Client: This site on the xylose isomerase-like TIM barrel domain-containing protein from Eubacteriales has a greasy helical face bordered by charged side chains and loop backbone. How does a 69-residue minibinder cover the hydrophobic part while satisfying the polar rim?

The target is: MKVTEVEYIVQWAGEHRSYEQKYKEQICFHMCGLFGMDSINCGLMENYSVEHTAQRLRELCYRAGKYTIGVEPMPYSGLPDVKKAWAVVQAAGCDNAKLLLDSWHCVRADQPLDLSVLEGLPAEKIVST

The starting binder is: SKRALRRESRSVVERMRAYVTDEQGRGAIRELEDIEANIEDERLLGWFLEVLMQAGRAIRRAYLRAHHQ

Backbone model:
């Protein structure tokens, strides 16, 4: 049985992570160990600069250890599009951080999604669902 | 409520059991039951349930794919 990813880490970029957020991260990491999953997806409703978000992503990736963090852009969030999410992943520079794309979102509902920012990206830094 | 969250968590774990096919997976189910039983904080239980529901869907999808369904 092949199960690949755990969802979903949130509220990871604030200056102080709450007790509840820390617990949710631990649940996600533990689930990976229990079921042999190797990646965890994350999102962020709060809006921060690329530089601030990248620093927090580096810290999250360090906590994740061997697990891969998939960063998901979502409209109306602090990572509202592929451009900002990729800028954050690139600035973080972590081997275990990747950009997560929802393939349904990319092609759904006759909405043009600007994927030009993906030109030249190494395929190993992009995770599609 | 905490009682509703606990009931739903147990229901999800029981459904996950149907899709787990090896001893390591069965051991994981028993550990999830222990985790659920020991969470006293309602907000933590809610987030545990959220992670659990996603994992249950992922496990079911993997099972169905392996059986071409």
């Amino acid at each position: 049985m092949k199960v690949t990813e755990v969802e979903y880490i949130v509220q990871w970029a604030g200056e102080h992570r709450s007790y509840e957020q820390k617990y949710k991260e631990q649940i996600c990491f533990h689930m990976c160990g229990l079921f042999g999953m190797d990646s965890i997806n994350c999102g962020l409703m709060e809006n921060y600069s690329v530089e601030h978000t990248a620093q927090r992503l580096r810290e999250l990736c360090y906590r994740a250890g061997k697990y891969t963090i998939g960063v998901e852009p979502m409209p109306y969030s602090g990572l509202p599009d592929v451009k900002k999410a990729w800028a954050v992943v690139q600035a973080a520079g972590c081997d275990n951080a990747k950009l997560l794309l929802d393939s349904w979102h990319c092609v759904r509902a006759d909405q043009p999604l600007d994927l030009s920012v993906l030109e030249g990206l190494p395929a190993e830094k992009i995770v599609s669902t | 409520s905490k009682r509703a969250l606990r009931r739903e968590s147990r229901s999800v774990v029981e459904r996950m059991r149907a899709y787990v096919t090896d001893e390591q997976g069965r051991g994981a189910i028993r550990e999830l039951e222990d985790i659920e039983a020991n969470i006293e904080d309602e907000r933590l239980l809610g987030w545990f349930l959220e992670v659990l529901m996603q994992a249950g869907r992922a496990i079911r999808r993997a099972y169905l794919r392996a059986h071409h369904q």

Consultant: Every structure here is a computer model, and every effect on binding is predicted from such models, not measured. Each round is compared with the best design so far, the template.

Client: What does V51L do?

Consultant: Predicted affinity falls sharply. Val51, on the binder's third helix, nestles against target Lys24, Ile27 and Cys28. With leucine there is no reliable model of the complex, so I can only infer that the space is too tight for a longer side chain.

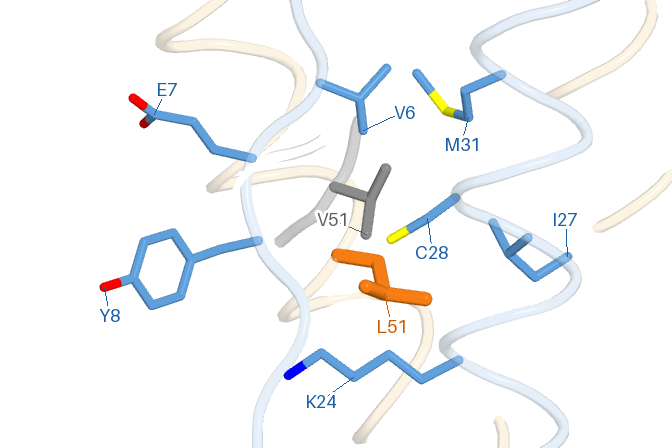
V51L is shown near target Lys24, Ile27 and Cys28, with the old side chain gray, the new one orange and target residues blue. Each close-up shows one of several predicted models, with close polar atoms joined by dashes; a bond that most other predictions lack is treated as absent in the text.

Client: What about E31D with Q54R?

Consultant: The pair is predicted to be very damaging. Binder Glu31, on the second helix, hydrogen-bonds to target His30 and touches Leu34, while binder Gln54, on the third, bonds to the backbone of target Glu7. The edited binder cannot be placed with confidence. Aspartate may be too short or arginine too bulky, but their effects cannot be separated.

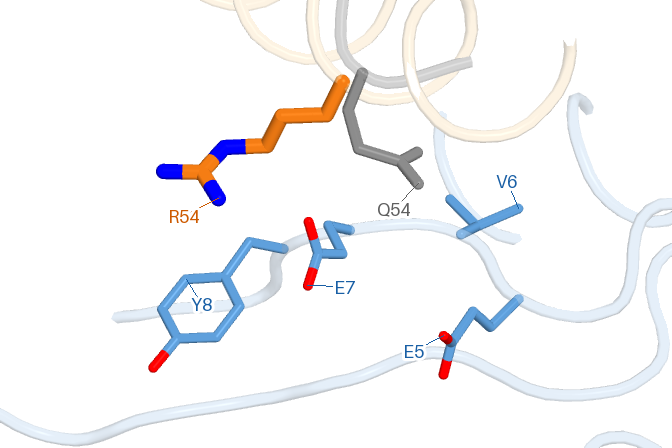
Q54R is shown beside target Glu5, Val6, Glu7 and Tyr8.

Client: And A55V?

Consultant: Predicted affinity rises, and this becomes the template. On the binder's third helix, Ala55 reaches only target Met31, whereas valine also meets Val6, Phe35 and Met37. Binder Val51 picks up target Met31 too. Filling this hydrophobic hollow seems to outweigh the contacts lost with target Met1 and Val3.

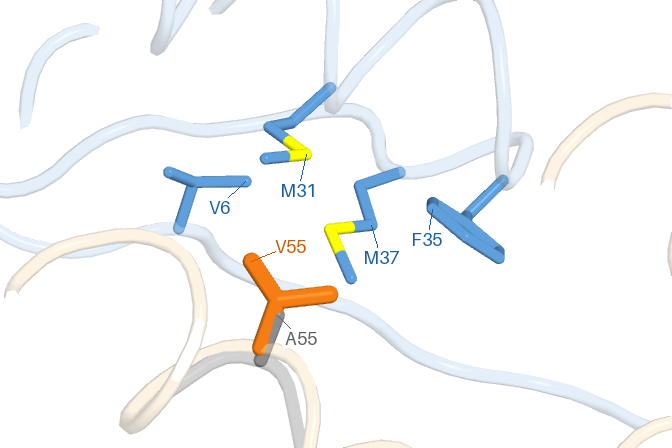
A55V is shown among target Val6, Met31, Phe35 and Met37.

Client: How do A28I and I59W fare together?

Consultant: They are predicted to impair binding. At binder position 28, in the second helix, isoleucine touches target Leu34 and Phe35 just as alanine does. Tryptophan at binder position 59 keeps target Phe35 and adds Met1. Despite some gains elsewhere, binder Val51 loses target Cys28 and binder Val55 loses target Val6, suggesting that the added bulk disturbs the central fit.

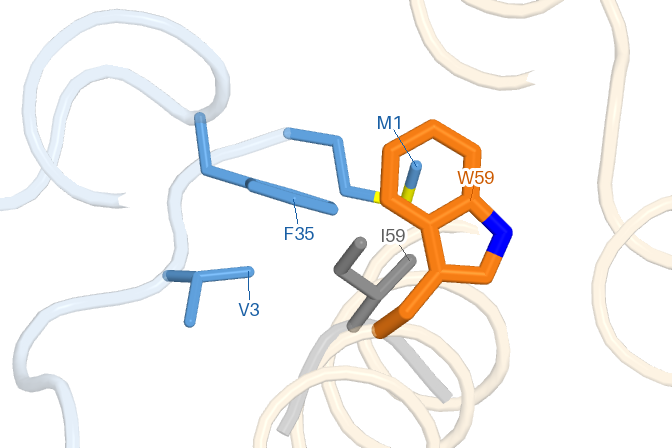
I59W is shown with target Met1, Val3 and Phe35.

Client: What happens with F48I?

Consultant: Predicted affinity is much lower. Binder Phe48, in the third helix, starts out resting against target Ile27, and the isoleucine version yields no trustworthy bound arrangement. Both side chains are hydrophobic, so the likely issue is shape, with a branched group replacing a flat ring.

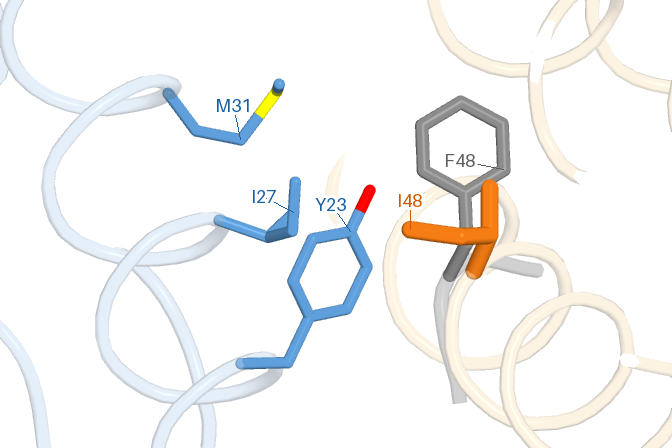
F48I is shown near target Tyr23, Ile27 and Met31.

Client: And A58D?

Consultant: This edit is predicted to be harmful. Binder Ala58, further along the third helix, only grazes target Val3, and aspartate grazes Val3 and Glu5. A carboxylate between a hydrophobic side chain and another acid probably pays a cost without finding a partner.

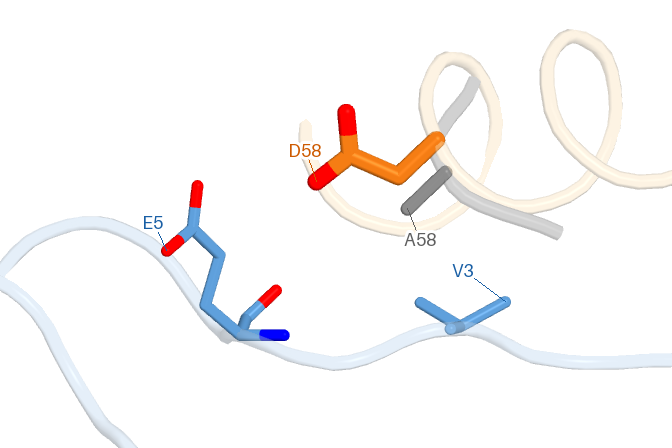
A58D is shown beside target Val3 and Glu5.

Client: What does the round with I35K show?

Consultant: It is predicted to improve binding, so it joins A55V in the template. Ile35, on the binder's second helix, merely brushes target Tyr23, Ile27 and His30. Lysine lies against that Ile27, presumably using its long hydrocarbon stem. Binder Trp47 also gains target Tyr19 and Tyr23, and binder Ile29 gains target Phe35. A hydrogen bond to target His30 and a salt bridge to target Glu20 are among the losses, so the benefit may come from broader repacking.

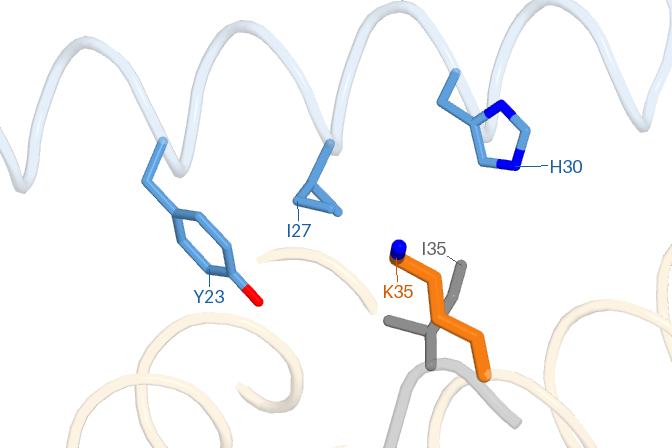
I35K is shown with target Tyr23, Ile27 and His30.

Client: How about L44K?

Consultant: Predicted affinity is about the same, and the template stays. Binder Leu44, early in the third helix, leans on target Tyr19 and Tyr23. Lysine keeps both and adds a hydrogen bond to that Tyr19, which may be worth little more than the bonds to water it replaces.

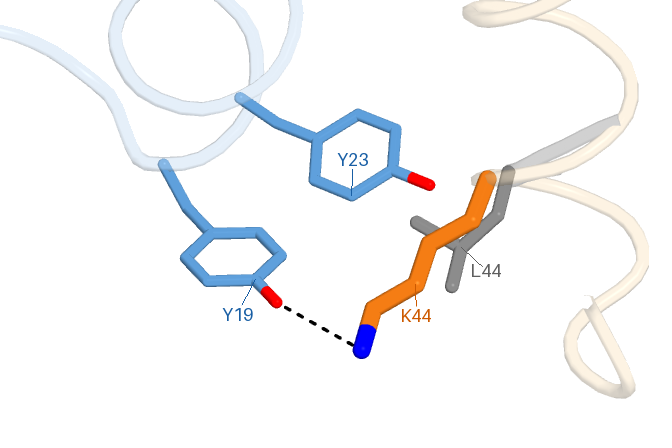
L44K is shown beside target Tyr19 and Tyr23.

Client: And Q54M combined with I59A?

Consultant: Together they are predicted to impair binding severely. Methionine touches target Glu7 but cannot reproduce the hydrogen bond that binder Gln54 now makes to the backbone of target Tyr8. Shrinking binder Ile59 gives up target Phe35 and Met37, leaving a faint touch on Val3. Binder Ala58 also loses target Val6. Either edit could be responsible, or both.

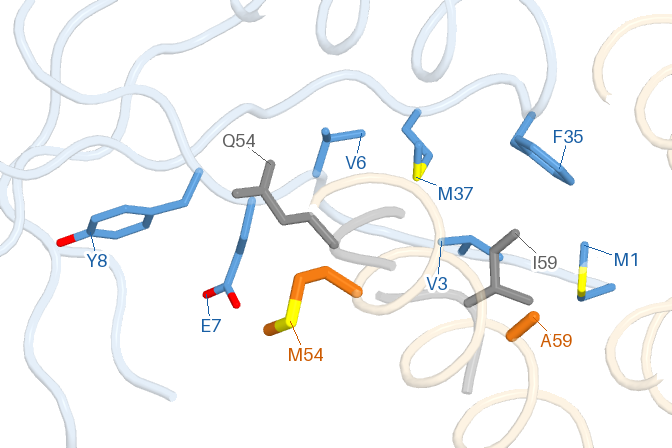
Q54M and I59A are shown with target Val3, Glu7, Tyr8, Phe35 and Met37.

Client: What of T21F with A62L?

Consultant: Predicted affinity falls steeply. Binder Thr21, in a loop, scarcely reaches target Met1, and phenylalanine there finds no lasting partner. At binder position 62, leucine meets target Val3 just as alanine does. Elsewhere a contact with target Ile27 appears and one with Val6 disappears. These modest changes do not explain so large a drop.

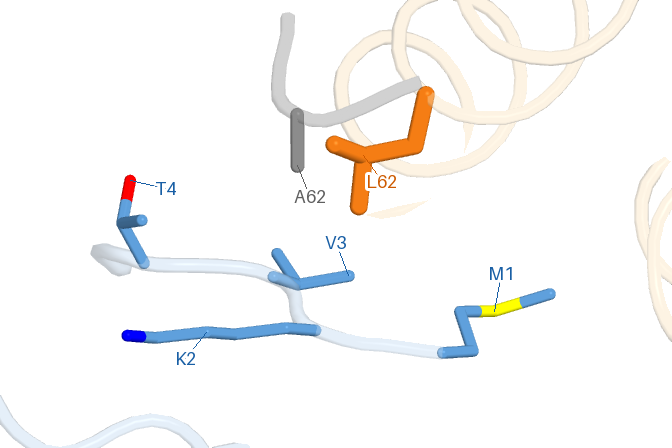
A62L is shown near target Met1, Lys2, Val3 and Thr4.

Client: How do E50Q and R57Y turn out?

Consultant: They are predicted to be tolerated, without a gain, and are not kept. On the binder's third helix, Glu50 forms a salt bridge with target Lys24 but sits near the like charge of target Glu20. Glutamine removes that charge and still hydrogen-bonds to the lysine. Replacing binder Arg57 forfeits a salt bridge with target Glu7, and binder Gln54 loses its backbone partner. Gains and losses may cancel, or these polar links may matter little.

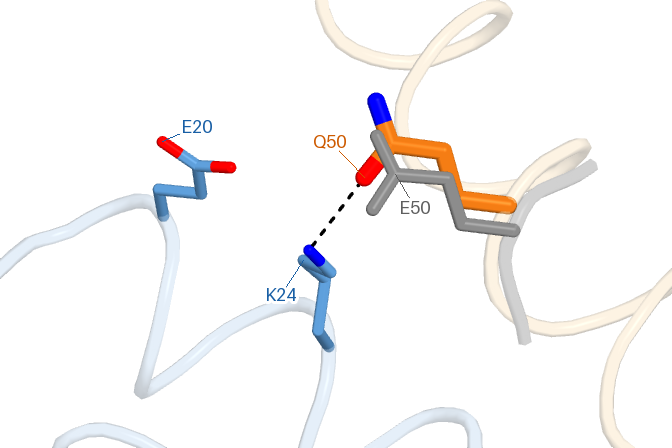
E50Q is shown with target Glu20 and Lys24.

Client: And G25H with L32I?

Consultant: Predicted affinity is higher, and both edits enter the template. Both lie on the binder's second helix. Where glycine hardly reaches target Phe35, histidine presses against it and hydrogen-bonds to its backbone. Isoleucine retains target Met31 and Phe35 but lets go of Leu34. The binder's third helix gains contacts with target Ile27, Val3 and Met1, although its Val51 loses target Met31. Histidine is an appealing explanation, but neither edit appears alone.

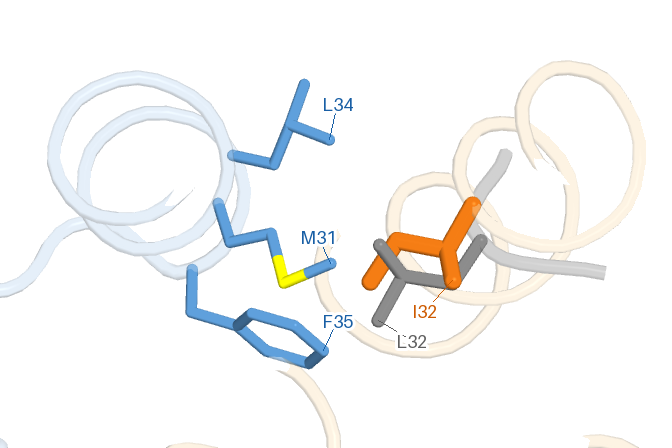
L32I is shown beside target Met31, Leu34 and Phe35.

Client: What does A28I do by itself?

Consultant: On this template it is predicted to be highly damaging. Isoleucine still touches target Leu34 and Phe35, but the binder shifts. Its His25 and Ile29 lose their packing against target Phe35, which binder Val20 and Gln24 take over, and its Ile32 leaves target Met31. Alanine's small size apparently lets the second helix sit close.

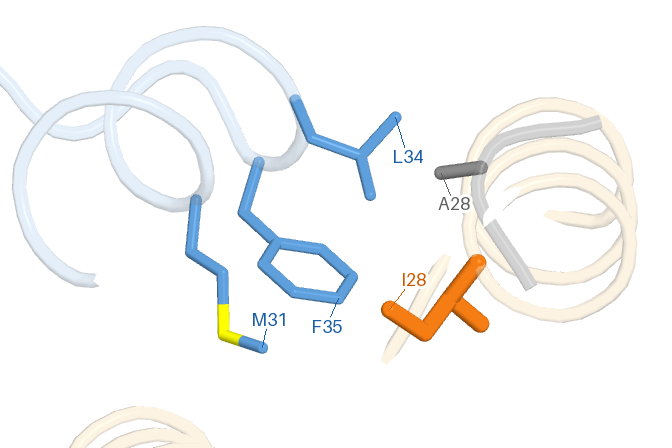
A28I is shown with target Met31, Leu34 and Phe35.

Client: What about L44K on the current template?

Consultant: Again predicted affinity is essentially unchanged, so leucine stays. Lysine preserves the packing against target Tyr19 and Tyr23, exchanging a backbone hydrogen bond with the latter for a bond to the former. Either side chain seems to offer these rings enough hydrocarbon.

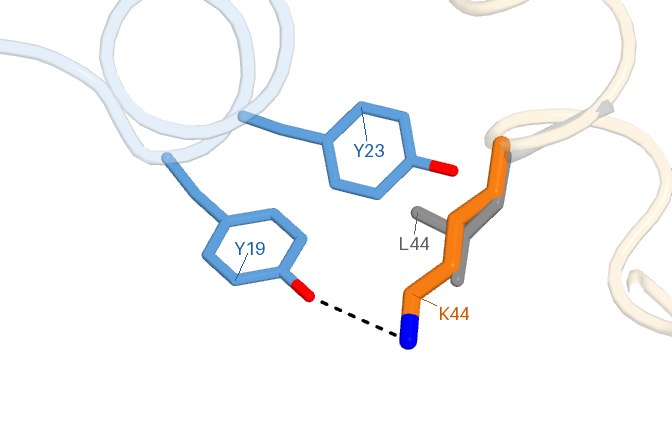
L44K is shown next to target Tyr19 and Tyr23.

Client: And V55Y?

Consultant: Predicted affinity is far lower. Binder Val55 now contacts target Met31 and Phe35, and tyrosine adds Val6 and Met37. New contacts also form at the rim, but binder Met16, Phe48 and Val51 lose target Phe35, Met31 and Cys28, respectively. I infer a hollow that alanine underfills and tyrosine overfills, pushing its neighbors away.

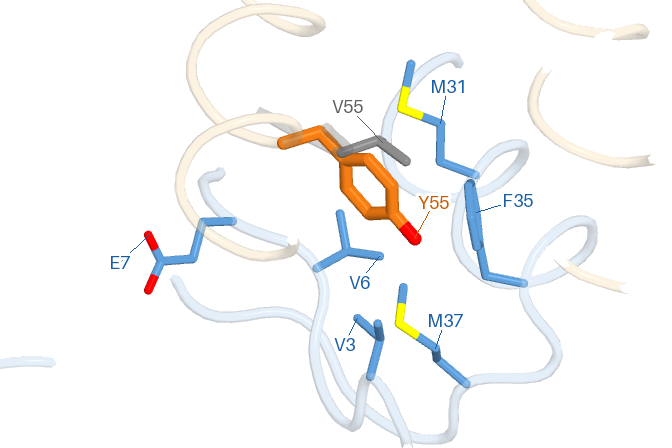
V55Y is shown among target Val6, Met31, Phe35 and Met37.

Client: How does F48H fare?

Consultant: It is predicted to be harmless, though no improvement, and is not carried forward. Histidine keeps phenylalanine's contacts with target Ile27 and Met31, while hydrogen bonds to target Tyr23 and Thr4 lapse elsewhere. Set beside F48I, this suggests that a flat ring matters more here than hydrophobicity alone.

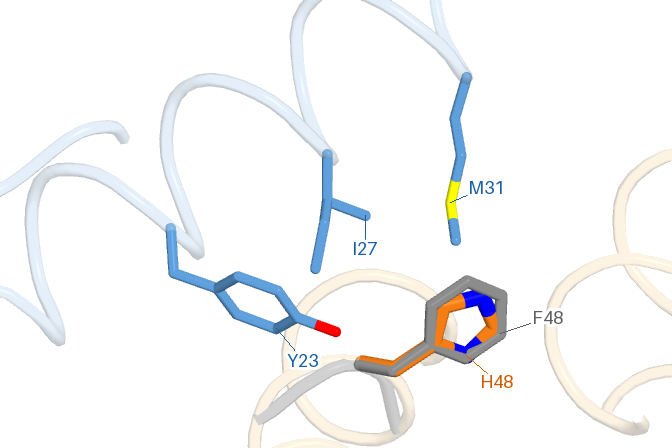
F48H is shown near target Tyr23, Ile27 and Met31.

Client: What about M16L?

Consultant: Predicted affinity falls, so methionine stays. Met16 extends from the binder's first helix to target Phe35, whereas leucine makes no consistent target contact. The longer, flexible chain is probably needed to span the gap.

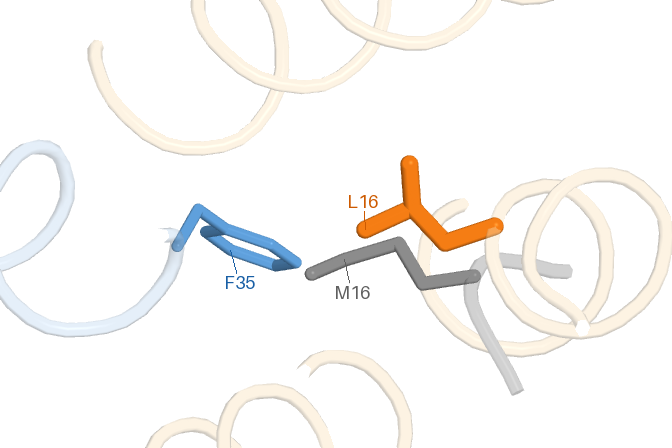
M16L is shown with target Phe35.

Client: Which design comes out best overall?

Consultant: The template carrying G25H, L32I, I35K and A55V. Its predicted affinity is far higher than the starting binder's, and its interface is modelled with confidence.

Its sequence is: SKRALRRESRSVVERMRAYVTDEQHRGAIREIEDKEANIEDERLLGWFLEVLMQVGRAIRRAYLRAHHQ

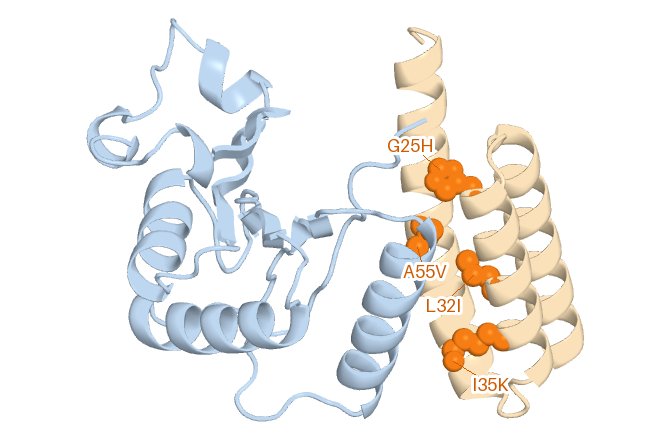
The whole final complex is shown with the target pale blue, the binder pale orange and side chains that differ from the start as orange spheres.

Client: So what does this target want from a binder?

Consultant: The predictions favor closely sized hydrophobic packing over target Ile27, Cys28, Met31 and Phe35. On the binder's third helix, that means valines at 51 and 55 and a flat ring at 48, flanked by Trp47 and Ile59. Around target Phe35, they favor a binder with long Met16, small Ala28, and His25 paired with Ile32. Lysine is preferred to isoleucine at binder position 35.

Parts of the rim look more forgiving: binder position 44 accepts leucine or lysine, and the salt bridges from positions 50 and 57 can be given up together. Binder Gln54 is worth keeping for its reach to the target's loop backbone, though the evidence there, as for Ile59, comes only from paired edits. The predictions argue against extra bulk at binder positions 28 and 51, tyrosine at 55, isoleucine at 48, leucine at 16 and aspartate at 58. They favor side chains that fill the available space without unseating their neighbors.